# Shaping a minibinder for a TetR-type protein

A lone phenylalanine sits among arginines, alanines and glutamates at a mostly helical site on our target, an HTH tetR-type domain-containing protein from Brevibacterium. The binder is a 90-residue minibinder.

Target: MGRREQIVESSLLVVAESGLKGLTHRAADKRAGLAEGSTGNLFPRRDDLIRAILRRLEARDVASFAEAHASRVSSPDDLAALLAHGVEQMLAPEGETLTRVRFTMMLAYPQATEAFHARFLRTLEKVMVRAGVDDDVEERARAVSSCFDGFLFHALSVDPRPVDTKAVAGAFRVLLSGSQPNP

Starting binder: SAFGSINKLLAALPNDDETKKEKKQAEDLLELLEEGLEEYGDDDDVSEFKKVAKKLAKNVTTYVYENYLKDKGDEGKKLYDEAMAEAEAL

All structures and outcomes here are model predictions, untested by experiment. Each variant makes its swaps in the reference, the best binder so far, and is compared with it.

## 1. Positions 45 and 63

Q: Should D to E at position 45, with Y to F at position 63, be considered a predicted gain-of-binding variant?

A: No, predicted binding is neutral, so the reference stays. In binder helix 3, the longer E45 keeps the salt bridge to target R4 and also reaches V8. F63 rests against target R72 as the tyrosine does, suggesting the hydroxyl adds little here.

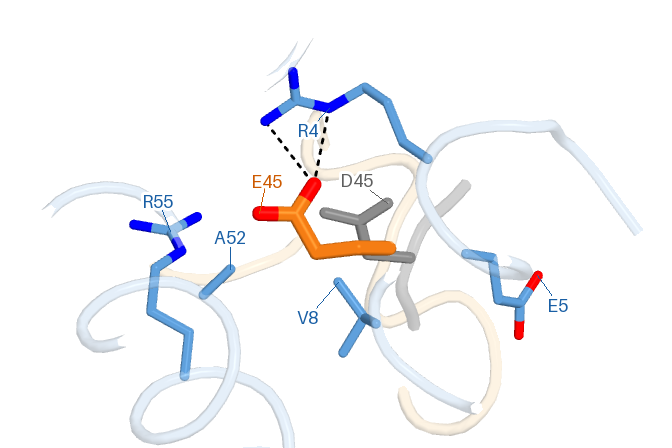
D to E at position 45 near target R4 and V8, with the old side chain gray, the new one orange and target residues blue. Here and below, any dashes link polar atoms that lie close in one sampled model; the text counts only contacts that most of the models share.

## 2. Positions 32 and 33

Q: Could L to H at position 32, with L to Q at position 33, cost the binder some of its modelled grip?

A: Yes, the predicted grip loosens greatly, and the model cannot place the binder reliably. In the reference's helix 2, L32 covers target V62, F65 and A66, while L33 grazes A66. Polar replacements may suit this greasy patch poorly, though neither swap is isolated.

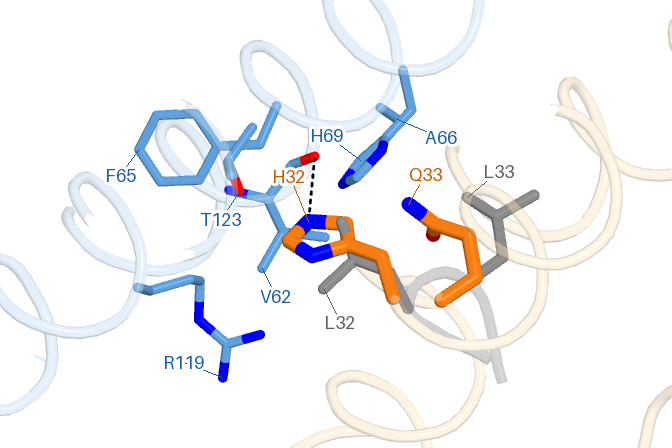
L to H at position 32 and L to Q at position 33, near target V62, F65 and A66.

## 3. Positions 45 and 56

Q: Would you keep or drop D to Q at position 45, with L to Y at position 56?

A: Keep it; predicted binding improves, making this the reference. Q45 gives up the salt bridge to target R4 and lies against A52. In helix 3, Y56 retains the leucine's contacts with target A66 and E67 and extends to A70. Meanwhile, binder E35 pairs with target R119, and binder E39 lets go of target R55. The broader ring may help, but the credit cannot be divided.

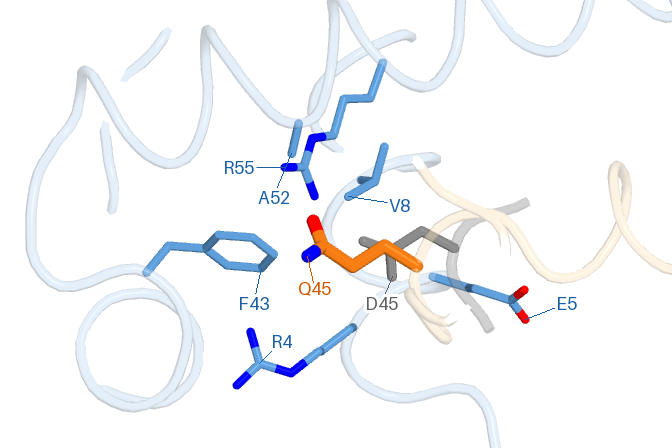
D to Q at position 45, near target R4, A52 and R55.

## 4. Position 32

Q: Would one anticipate weaker predicted binding from L to F at position 32?

A: No, better binding is predicted, and this becomes the reference. F32 keeps the leucine's contacts with target V62, F65, A66 and R119 and adds H69, so the ring probably covers the patch more fully. Target R119 also trades its salt bridge with binder E35 for a hydrogen bond with binder Y40.

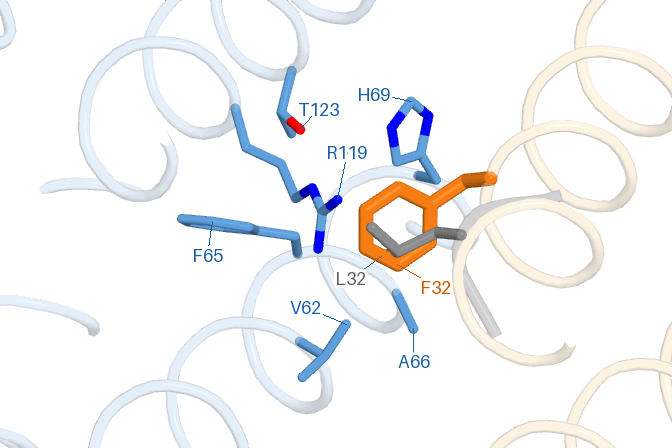
L to F at position 32, near target V62, F65, A66, H69 and R119.

## 5. Position 21

Q: Is K to A at position 21 predicted to be affinity-enhancing, affinity-reducing or affinity-neutral?

A: Affinity-neutral in the prediction, so the reference stands. Neither side chain at this helix 2 position makes lasting contact with the target, which likely explains the indifference.

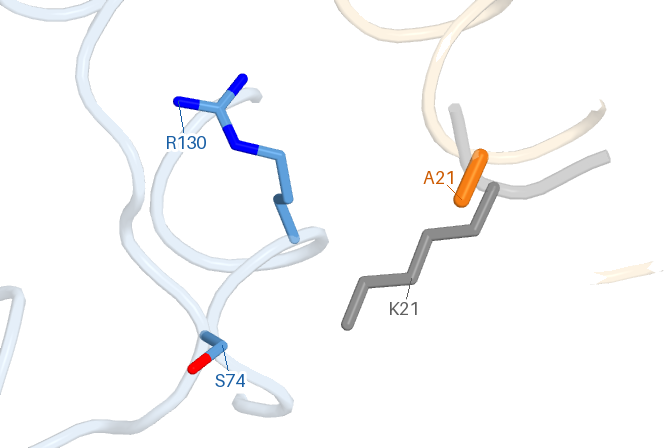
K to A at position 21, with target S74 and R130.

## 6. Position 32

Q: Should F to D at position 32 be considered a predicted gain-of-binding variant?

A: No, it loses a great deal of predicted binding, and no dependable pose emerges. The ring covering target V62, F65 and A66 gives way to a short, charged side chain, which is probably costly to bury there.

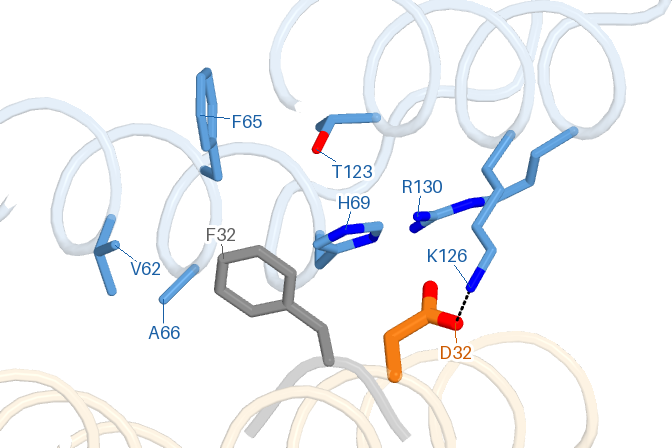
F to D at position 32, near target V62, F65, A66 and H69.

## 7. Position 29

Q: Could L to Q at position 29 cost the binder some of its predicted grip?

A: Yes, the modelled grip loosens sharply, leaving the binder's placement uncertain. In helix 2, L29 nestles against target A66, H69 and A70. Alanine side chains offer an amide no hydrogen bonds, so glutamine is plausibly a poor match.

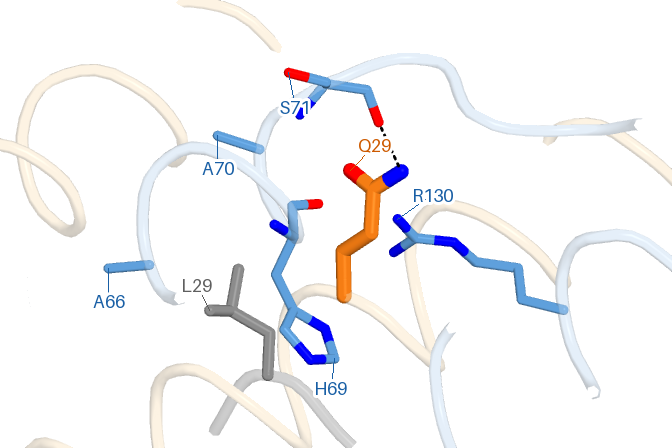
L to Q at position 29, near target A66, H69 and A70.

## 8. Positions 25 and 32

Q: Would you keep or drop Q to M at position 25, with F to Q at position 32?

A: Drop it; predicted binding suffers badly, with no trustworthy pose. Binder Q25 hydrogen-bonds to the target backbone at H69, A70 and S71, which methionine's side chain cannot replicate. Binder F32 also loses its ring. Either swap, or both, could be responsible.

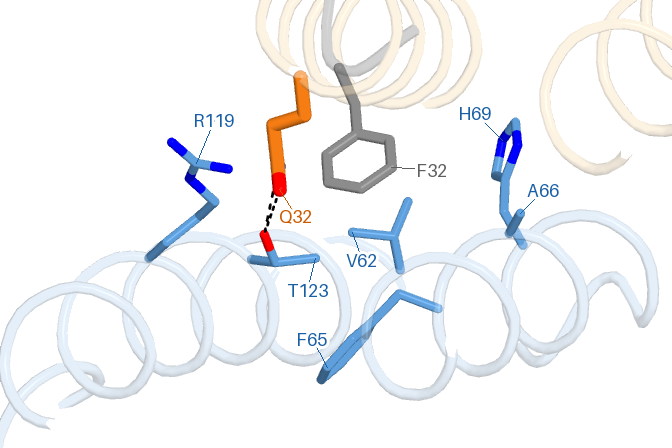
F to Q at position 32, near target V62, F65, A66 and H69.

## 9. Positions 29 and 43

Q: Would one anticipate weaker predicted binding from L to I at position 29, with D to L at position 43?

A: Yes, the variant is predicted to bind much more weakly. I29 touches target H69 and R130 but misses A66 and A70. In the binder's loop, L43 leans on target R55 without the former salt bridge. The pose shifts, and binder Q25 loses its hydrogen bonds to the target backbone. Isoleucine's branching may fit poorly, though the paired swap clouds the cause.

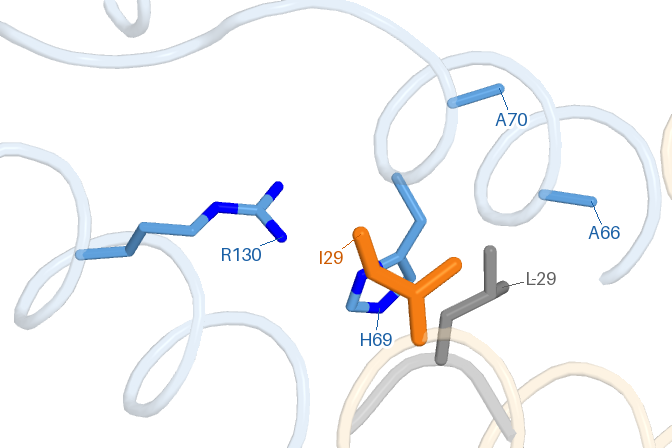
L to I at position 29, near target A66, H69, A70 and R130.

## 10. Position 43

Q: How would you categorise the predicted effect of D to S at position 43: affinity-enhancing, affinity-reducing or affinity-neutral?

A: Affinity-neutral, as computed, so the reference remains. S43 loses the salt bridge to target R55, while binder Q45 gains a hydrogen bond to target E58. The bridge appears dispensable, which casts more suspicion on I29 in the previous variant.

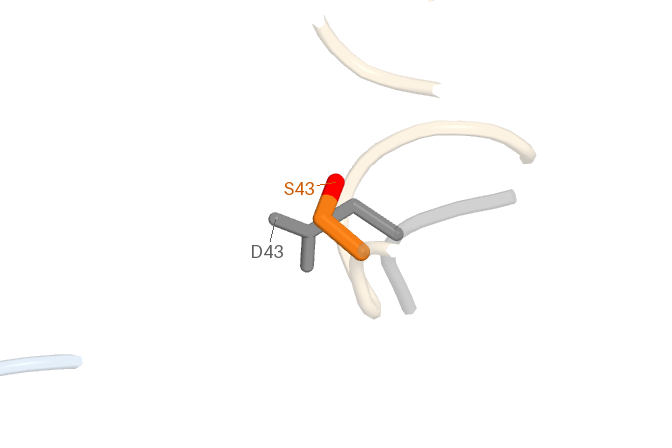
D to S at position 43, with the old binder laid onto the new pose and no target residue close enough to draw.

## 11. Position 32

Q: Should F to T at position 32 be considered a predicted gain-of-binding variant?

A: No, predicted binding is about the same, and the reference keeps F32. T32 gives up target V62 and R119 but still touches F65 and A66 and hydrogen-bonds to H69. Binder D28 and L33 settle against target H69 and A66, respectively. These additions may compensate, so a large hydrophobic residue is not the only option.

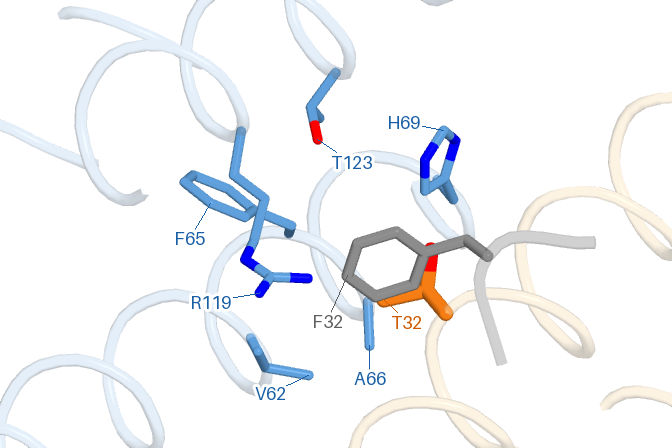
F to T at position 32, near target F65, A66 and H69.

## 12. Position 25

Q: Could Q to H at position 25 cost the binder some of its modelled grip?

A: No, the predicted grip tightens, giving a new reference. H25 keeps hydrogen bonds to the target backbone at H69 and S71, though not A70, and lies against R72 as well as R130. Its ring seems to combine hydrogen bonding with a flat face for the arginines.

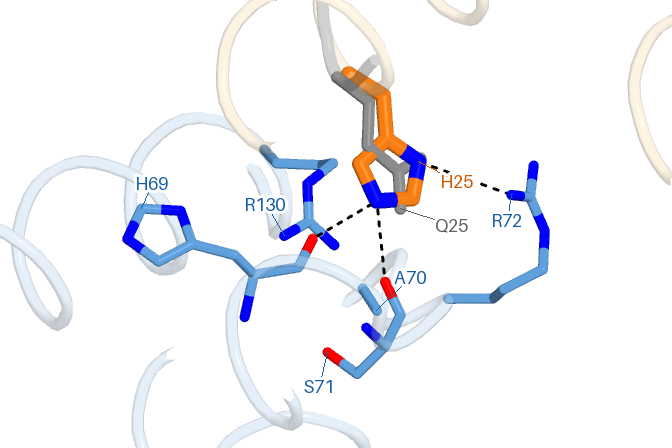
Q to H at position 25, near target H69, S71, R72 and R130.

## 13. Positions 22 and 31

Q: Would you keep or drop E to K at position 22, with E to R at position 31?

A: Drop it; predicted binding suffers greatly. In helix 2, E22 forms a salt bridge with target R72, and E31 brushes target K126. Neither replacement holds a contact, and binder H25 slips off target R72. Adding positive charge beside an already positive surface is the likely trouble, though neither swap is tried alone.

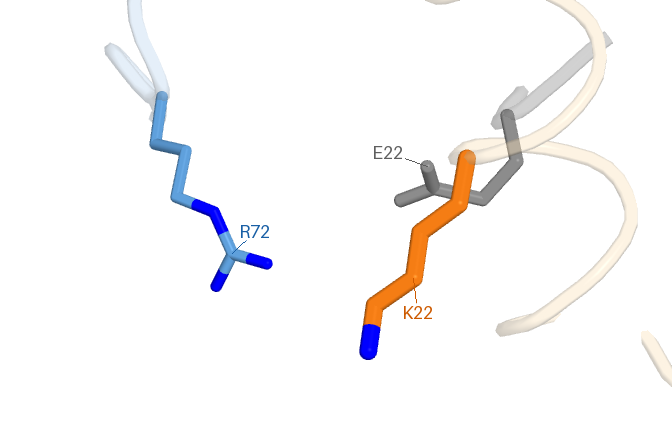
E to K at position 22, near target R72.

## 14. Positions 39 and 40

Q: Would one anticipate weaker predicted binding from E to M at position 39, with Y to F at position 40?

A: No, better binding is predicted, and both helix 2 swaps enter the reference. E39 pairs with target R119 but sits near the like-charged E58; M39 instead touches target V62 and makes a backbone hydrogen bond with R55. F40 gives up the tyrosine's hydrogen bonds to target E58 and R119 and rests against R55, A59 and V62. Binder D44 also gains a salt bridge to target R4. Less repulsion and more nonpolar contact may together explain the gain.

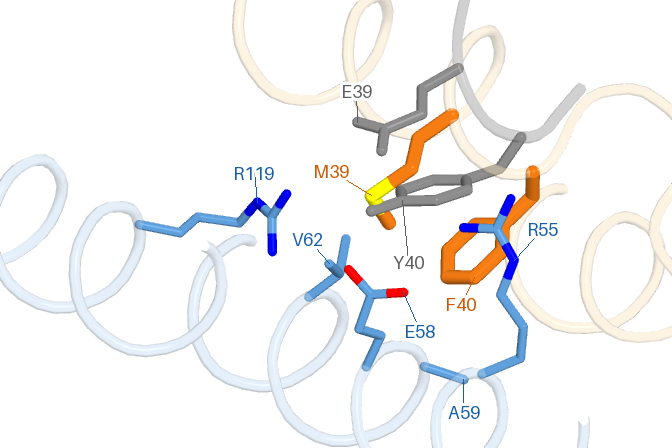
E to M at position 39 and Y to F at position 40, near target R55, E58, A59, V62 and R119.

## 15. Position 40

Q: Is F to M at position 40 expected to be affinity-enhancing, affinity-reducing or affinity-neutral?

A: Affinity-reducing, by prediction. M40 touches only target E58, abandoning R55, A59 and V62. A rigid ring apparently fills this spot better than a flexible chain.

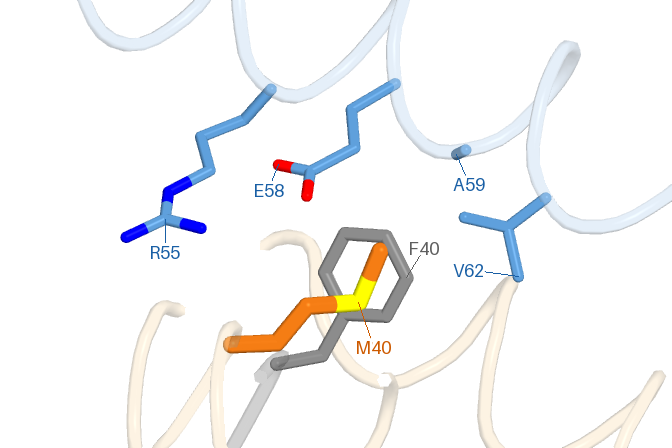
F to M at position 40, near target R55, E58, A59 and V62.

## 16. Positions 22 and 29

Q: Should E to Q at position 22, with L to G at position 29, be considered a predicted gain-of-binding variant?

A: No, predicted binding falls steeply, and the model finds no convincing arrangement. Q22 lacks the charge that pairs with target R72. G29 has no side chain to cover target H69 and A70 and may weaken the binder's helix. Their separate effects are unknown.

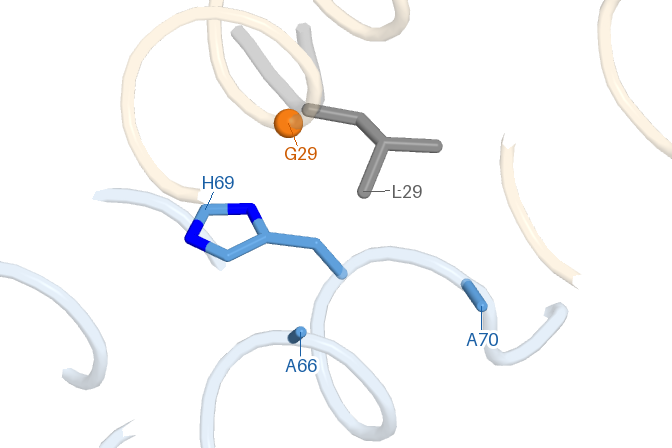
L to G at position 29, near target A66, H69 and A70.

## The resulting binder

The best design is variant 14, which also carries the swaps from variants 3, 4 and 12. It is predicted to bind far better than the start, with a confidently modelled interface.

Final binder: SAFGSINKLLAALPNDDETKKEKKHAEDLLEFLEEGLEMFGDDDQVSEFKKVAKKYAKNVTTYVYENYLKDKGDEGKKLYDEAMAEAEAL

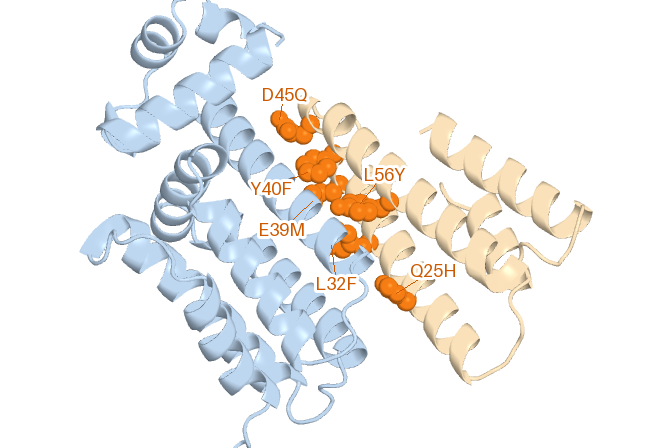
The final complex, with the target pale blue, the binder pale orange and side chains that differ from the start as orange spheres.

## What this target wants

The predictions favor a largely nonpolar core on binder helix 2: leucine at 29 against target H69 and A70, phenylalanine at 32 over V62, F65 and A66, and an aromatic ring at 40 against R55, A59 and V62. Threonine is a workable alternative at 32. M39 and, on helix 3, Q45 and Y56 belong to improved designs, though each arrives in a pair.

At the rim, the predictions favor histidine at 25, hydrogen-bonding to the target backbone, and negative charge at 22, facing target R72. Binder positions 21, 43 and 63 tolerate the swaps to alanine, serine and phenylalanine, respectively.

The predictions argue against aspartate at 32, glutamine at 29, methionine at 40, and making 22 and 31 positive together. Every variant that replaces binder L29 fares far worse, as do the paired swaps placing histidine or glutamine at 32.